The target was the copper chaperone PCu(A)C from Actinomycetes, or possibly one domain of it: MAVPVTTDITPVEKSYWIRWLPNALPAAGYVTLKNSSGQSFDVSKIKSPDYQSVTIYETVVDEESSKMVKLDKFTIPAEGEFVFTPGKHHLKLEKPTRLLTPGDIAQIIFFLSDGKVFKINMPIRTSPELY

The starting design was a 94-residue minibinder: NRSRRRRSRRNGRLYLSINARVKGSLAGLIDLRDQMDELKFMAKDVDVEIPVKVEFDDDELSIDFDEYIEDKKGGEDLLDKIEDYVLMVLRNVR

A model of the two together, with the target as the first chain:
Amino acid sequence: MAVPVTTDITPVEKSYWIRWLPNALPAAGYVTLKNSSGQSFDVSKIKSPDYQSVTIYETVVDEESSKMVKLDKFTIPAEGEFVFTPGKHHLKLEKPTRLLTPGDIAQIIFFLSDGKVFKINMPIRTSPELY
Amino acid sequence: NRSRRRRSRRNGRLYLSINARVKGSLAGLIDLRDQMDELKFMAKDVDVEIPVKVEFDDDELSIDFDEYIEDKKGGEDLLDKIEDYVLMVLRNVR
């Protein structure tokens, strides 16, 4: 049974990538999601064929450092955006299902509250400079 | 950009310390701070403590990266990889 793919959500160009960290560390996923529709979407489920665990984190900044807070969901506002970038939000990507190194591509699947999915192939990099 | 690195072994732990002075735009230095805080967070999942201290001083960022891990098989190799990653990030600040 095929899950329908959304046409309401698009990724902002050059905003999506996975930060590779040394093999013992989780990876960090980034993307800016743009919603062109007049309705908001909640996302409480994110999966990947390439990572066994995908969790959502918000960065909460105080005077000297940041604290990472797990979120159970996020909302992509109508006619708006939701931003995963260092200092705001990231996807914590754990337990790769295969060897993943810089230069590889991994798929992330966002499940929207309307029953549709947004699928994206993210390049794995060591820094944001590589487009 | 200037950096100084130390390693030591004490009380069953391996330590890595990186002290660096990095020039960049305000936005680039804020991005560096945020990247280091994320690294610190990710490292806790593998029982690596990475206390990072970031201080602004005029148009430079002073960063103290201190890391330790249990002194066990594979620990030195892990610290090598983390050190290489941190130094690469520090070289690429905008």

The site spanned target strands bearing Ala28, Tyr30, Tyr57, Met68 and His90, along with the charged Arg19 and Lys92, and a largely nonpolar loop from Leu21 to Pro26. The binder's first helix lay across this surface, and its second met the loop. All structures and binding changes described here were predicted by computation, not observed.

The first mutant, L29R, replaced a first-helix leucine that had no steady contact with the target. It was likely a setback. The binder could no longer be placed with confidence, perhaps because the leucine had supported its fold.

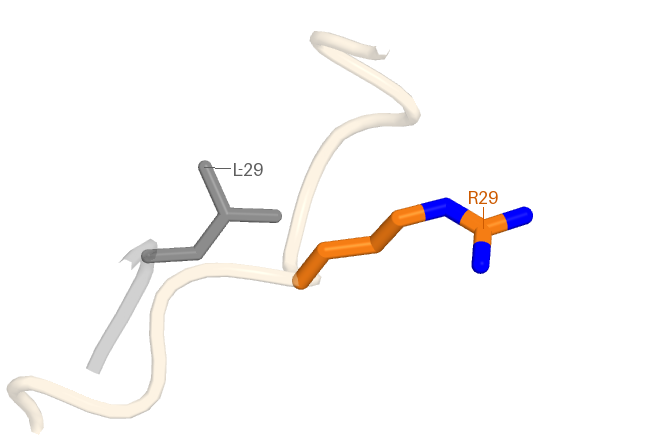
L29R laid onto the earlier pose, with the old side chain gray and the new orange; target residues, blue in other close-ups, are too distant to appear. Dashes in these pictures mark polar contacts in a single prediction; the text follows the consensus of the predictions, so the two can differ.

V46I enlarged a first-helix valine that rested against the target's Ala24 and Leu25. For this variant, predicted affinity fell relative to the working design. No reliable pose emerged, suggesting that extra bulk was unwelcome beside the loop.

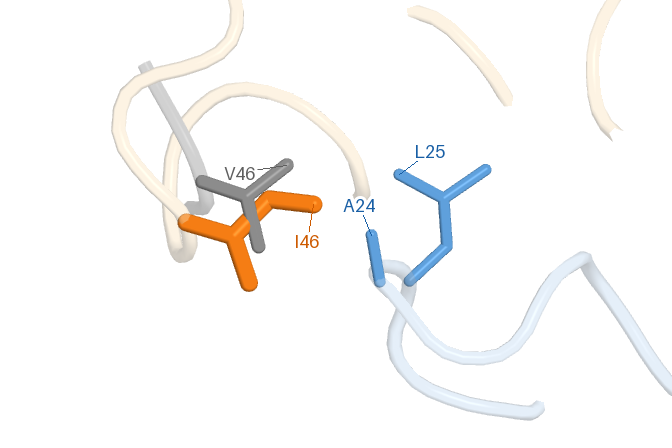
V46I beside target Ala24 and Leu25.

The next mutant combined E38D, F41A, A43S and N92W. The binder's Glu38 had hydrogen-bonded to target Tyr30, and its Phe41 had lain against Tyr57, Met68, His90 and Lys92. Its Ala43 had grazed target Leu25, while Asn92 had no steady partner. The set was expected to weaken binding. The pose became uncertain, plausibly through loss of the phenyl ring, although no edit was isolated.

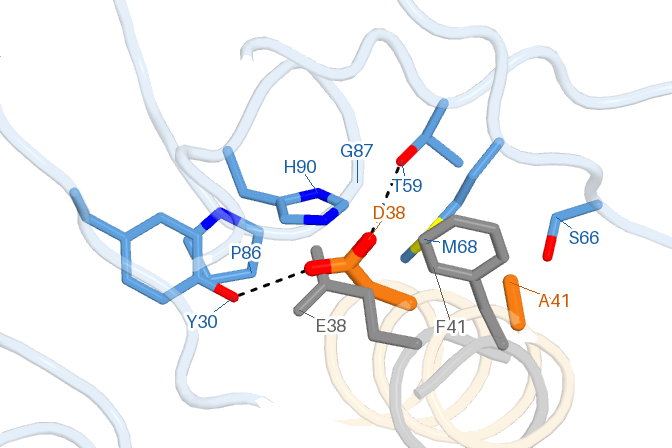
E38D and F41A among target residues including Tyr30, Met68 and His90.

D34S, Q35D, F41G and V46L again altered the binder's Phe41 and Val46, along with Asp34, which touched target Pro86 and Gly87, and Gln35, which hydrogen-bonded to target Arg19. Carrying these edits, the binder was impaired in predicted binding. It found no dependable placement. Glycine removes a side chain and loosens a helix, but any of the edits could have contributed.

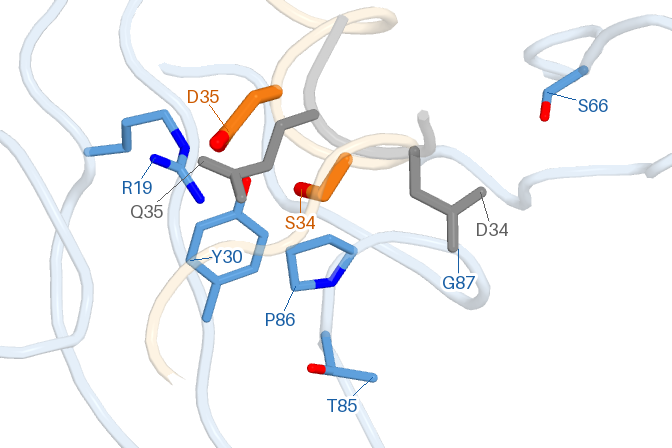
D34S and Q35D laid onto the earlier pose, near target Arg19, Pro86 and Gly87.

F41H alone changed the ring that met target Tyr57, Met68, His90 and Lys92. This binder was computed to bind more weakly than the working design. Its position was unresolved, and the smaller, more polar imidazole was probably a poor match for that patch.

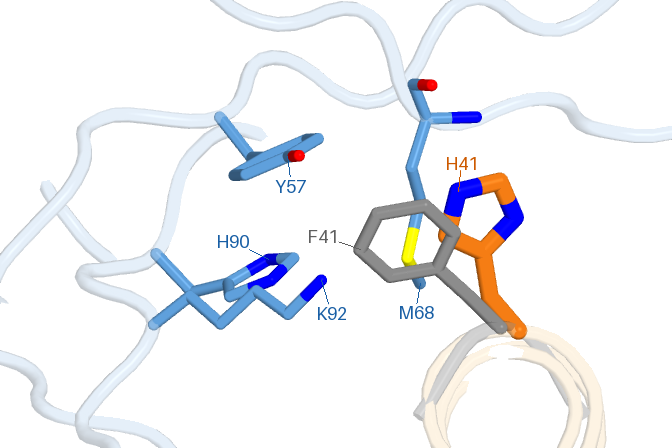
F41H with target Tyr57, Met68, His90 and Lys92.

D34Y, Q35Y, F41L and M88Y changed the binder residues facing target Pro86, Arg19, the Tyr57 patch and Thr126, respectively. The combination was likely a setback. No convincing complex formed, so crowding by the tyrosines could not be distinguished from loss of the phenylalanine.

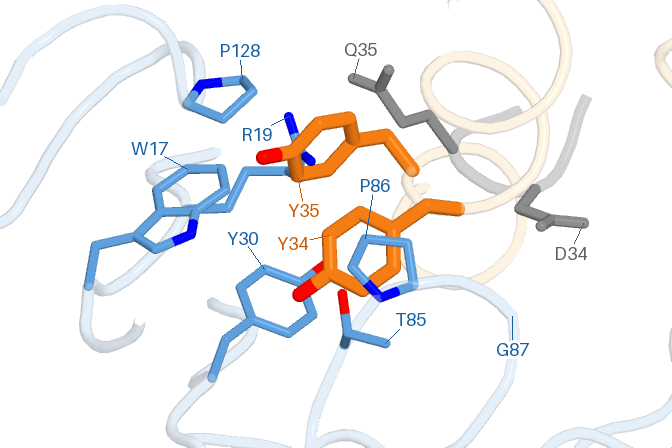
D34Y and Q35Y laid onto the earlier pose, near target Trp17, Arg19 and Pro86.

E67A removed a charge from the binder's fourth strand, at a position with no steady target contact. Predicted affinity rose sharply, and the mutant became the working design. Ala67 made no steady contact either, but target Arg19 gained a salt bridge to binder Glu38 and lost a hydrogen bond to binder Tyr85. These contacts did not readily explain so large a gain, which may have arisen through the binder's fold.

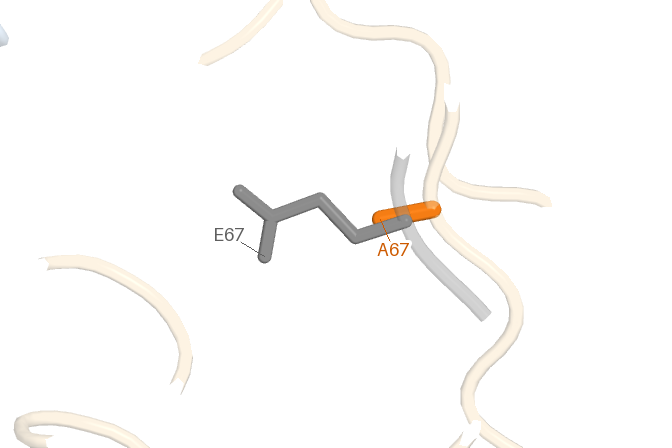
E67A, with no target residue near enough to be drawn.

E38I replaced the glutamate that now paired with target Arg19 and hydrogen-bonded to Tyr30. It was expected to improve binding greatly, and was carried forward. Ile38 gave up both polar interactions and settled against target Ala28, Met68 and His90. This partly nonpolar surface probably suited a hydrocarbon better than a carboxylate, which is costly to strip of water.

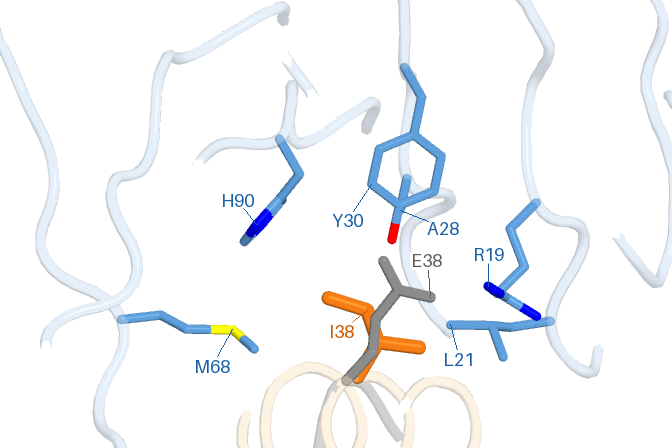
E38I among target Arg19, Ala28, Tyr30, Met68 and His90.

D31E lengthened a first-helix aspartate that, in the working design, formed a salt bridge with target Arg19 and touched Pro128. Carrying it, the binder was essentially unchanged in predicted binding, and the edit was set aside. Glu31 kept both interactions, although binder Gln35 ceased to lean on Arg19. Either acid apparently reached the arginine.

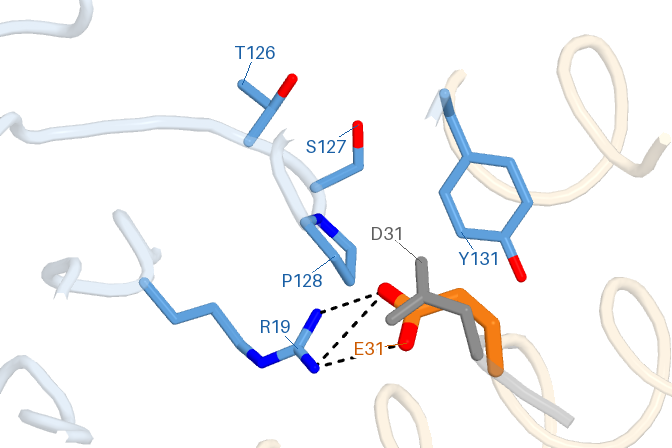
D31E near target Arg19 and Pro128.

K81D reversed the charge of a second-helix lysine that only brushed target Pro22. This binder was modelled to bind about as strongly as the working design and was not adopted. Asp81 was equally peripheral, which probably made its charge unimportant.

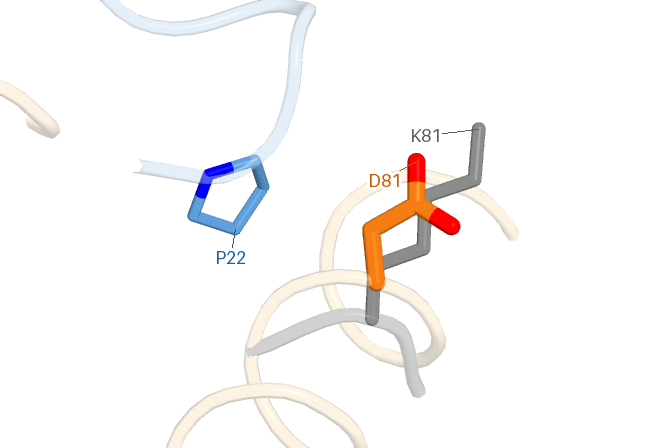
K81D beside target Pro22.

V46A trimmed the valine lying against target Ala24 and Leu25. It was likely a wash, so valine stayed. Alanine only skimmed those residues, implying that the fuller contact had contributed little.

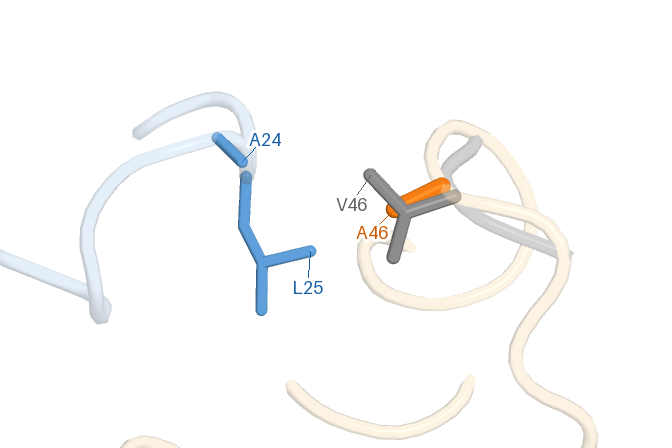
V46A beside target Ala24 and Leu25.

F41P put proline in place of the ring contacting target Tyr57, Met68 and His90. Computed affinity fell steeply. Pro41 had no steady partner, binder Ile38 lost target Met68, and binder Val46 lost target Ala24. Proline probably both vacated the patch and distorted the helix, since it cannot donate a backbone hydrogen bond.

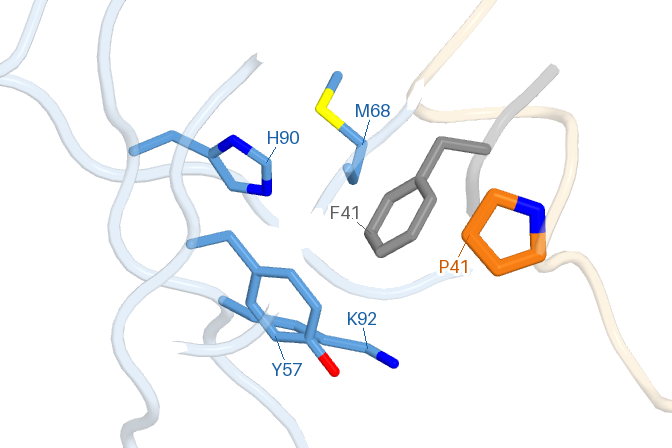
F41P with target Tyr57, Met68, His90 and Lys92.

V46W placed an indole where valine met target Ala24 and Leu25. It was expected to weaken binding. Trp46 retained both contacts and added target Asn23, so the contacts alone did not explain the loss. As with isoleucine, a side chain larger than valine may have fitted awkwardly against the loop.

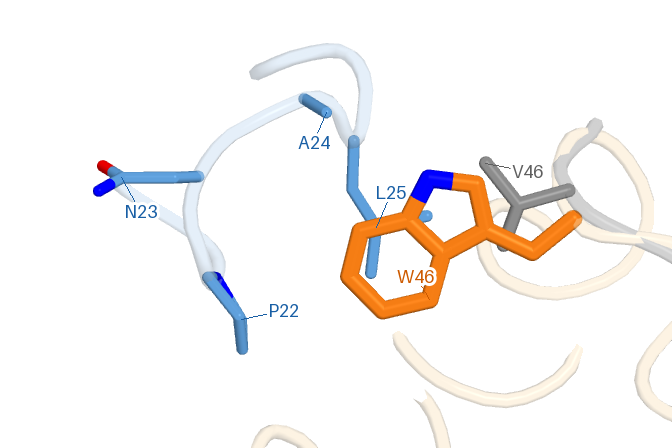
V46W along target Pro22, Asn23, Ala24 and Leu25.

D31W substituted tryptophan for the aspartate that engaged target Arg19 and Pro128. Carrying this edit, the binder was impaired in modelled binding. Trp31 lay against target Pro128 and Tyr131, and binder Ile38 reached Arg19, but the salt bridge was gone. Binder Gln35 also lost its contact with Arg19 and its hydrogen bond to the target's Thr126 backbone. The new packing apparently did not repay these losses.

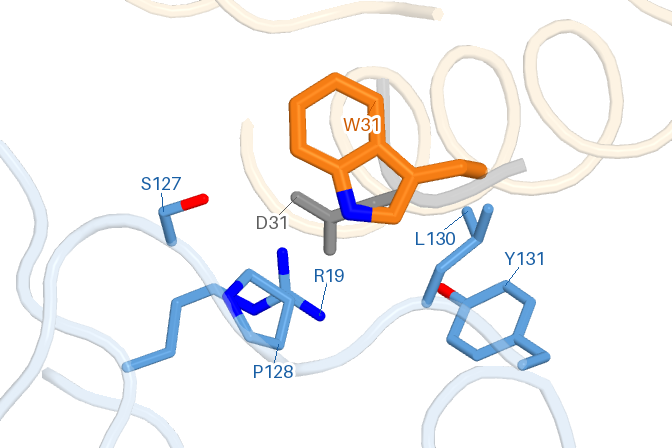
D31W near target Arg19, Pro128 and Tyr131.

R21N, I38E, P51E and G75S came together. Of the residues replaced, only Ile38 steadily touched the target, at Ala28, Met68 and His90. This binder was predicted to bind far more weakly than the working design. Glu38 recovered target Arg19 and Tyr30 but lacked the Met68 and His90 contacts, and binder Asp31 lost Arg19 and Pro128. New hydrogen bonds elsewhere seemingly did not compensate. Given the earlier E38I result, the reversal was the likeliest cause, though the other edits may have contributed.

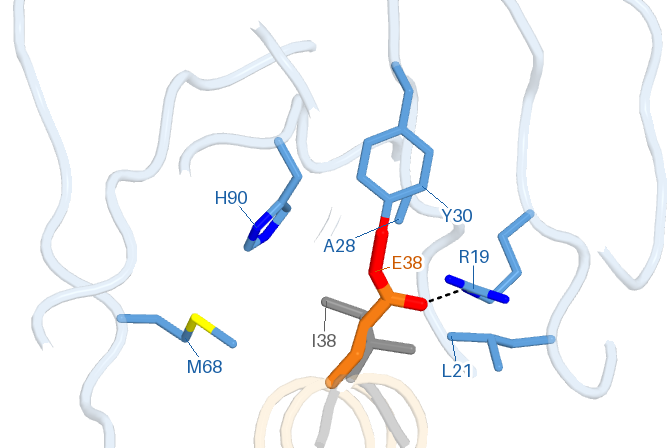
I38E among target Arg19, Ala28, Tyr30, Met68 and His90.

D31F exchanged the aspartate beside target Arg19 and Pro128 for phenylalanine. It was likely a setback. Phe31 made no lasting contact, although binder Ile38 again reached Arg19. With two aromatic residues disfavored and glutamate tolerated, the negative charge appeared to be what mattered.

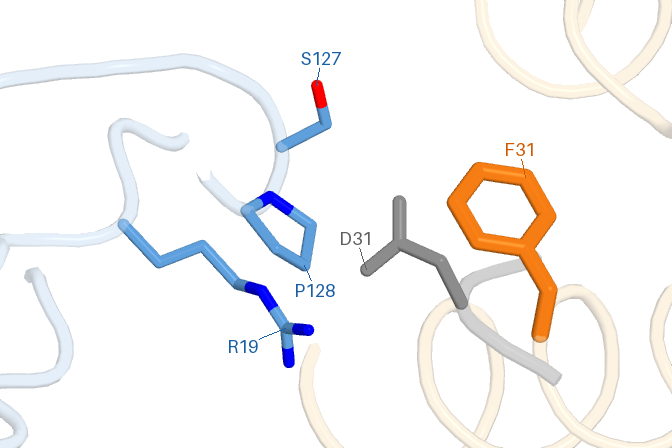
D31F near target Arg19, Ser127 and Pro128.

Another mutant joined D31E, V46A, L61I and G75S. The binder's Asp31 had engaged target Arg19 and Pro128, and its Val46 had met Ala24 and Leu25. Its Leu61, in the fourth strand, and Gly75, in the second helix, had no steady target contacts. Predicted affinity rose, and all four edits entered the working design.

Glu31 preserved the aspartate's interactions, Ala46 just grazed target Leu25, and Ile61 and Ser75 stayed off the interface. Binder Gln35 lost its hold on target Arg19 and Thr126. The contacts did not explain the gain. D31E and V46A had each been neutral alone, so an effect of the other two on the fold was plausible, but no single edit could be credited.

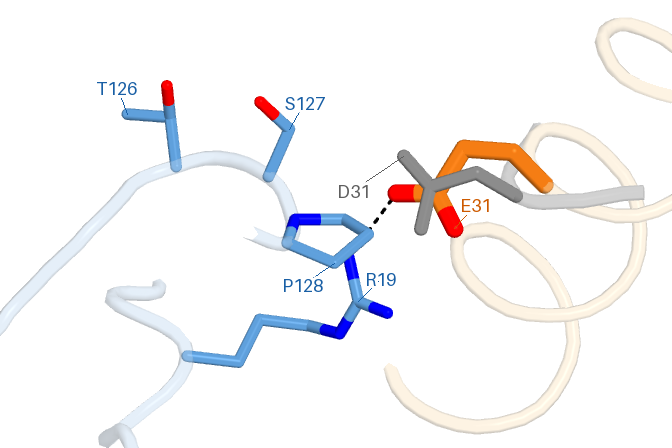
D31E near target Arg19, Thr126, Ser127 and Pro128.

M42I altered a first-helix methionine lying among target Leu21, Pro26, Ala28 and Lys92. It was expected to weaken binding severely. Ile42 gained target Leu25 but lost Ala28, and binder Asp45 lost target Pro26, although Gln35 regained its hydrogen bond to the target's Thr126 backbone. The long, flexible methionine probably reached a recess that the shorter, branched isoleucine could not fill.

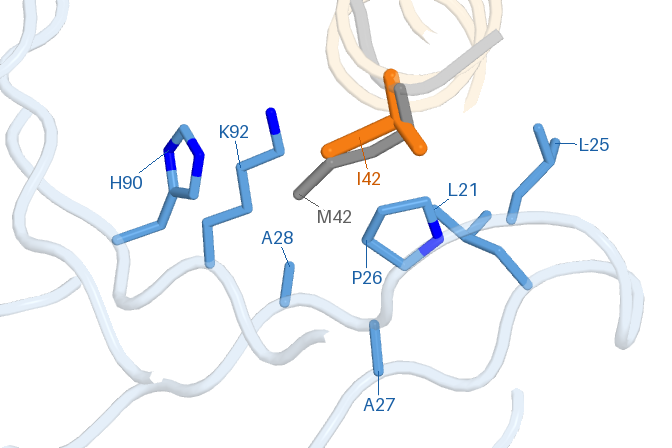
M42I among target Leu21, Leu25, Pro26, Ala28 and Lys92.

The best design overall carried D31E, E38I, V46A, L61I, E67A and G75S. Its interface was modelled with confidence, and it was predicted to bind far better than the starting design.

Its sequence was: NRSRRRRSRRNGRLYLSINARVKGSLAGLIELRDQMDILKFMAKDADVEIPVKVEFDDDEISIDFDAYIEDKKGSEDLLDKIEDYVLMVLRNVR

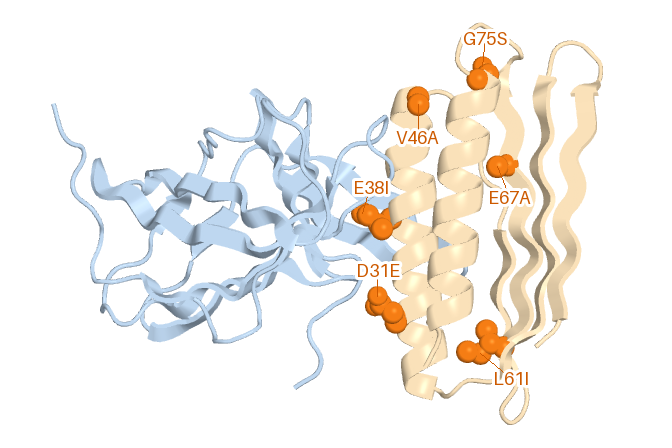
The final complex, with the target pale blue, the binder pale orange and the side chains that differ from the start as orange spheres.

Against this target, the predictions favored a nonpolar core on the binder's first helix: isoleucine at 38 against target Ala28, Met68 and His90, phenylalanine at 41 against Tyr57, Met68 and His90, and methionine at 42 against Leu21, Pro26, Ala28 and Lys92. Acids flanked this core, with aspartate or glutamate at 31 pairing with target Arg19, and Asp45 with target Lys92. From the second helix, Tyr85 covered target Trp20, Leu21 and Pro22, although neither it nor Asp45 was varied. Alanine or valine sufficed at binder position 46, and away from the interface alanine was strongly preferred to glutamate at 67. The predictions disfavored glutamate at 38, histidine or proline at 41, isoleucine at 42, aromatic residues at 31, arginine at 29 and side chains larger than valine at 46.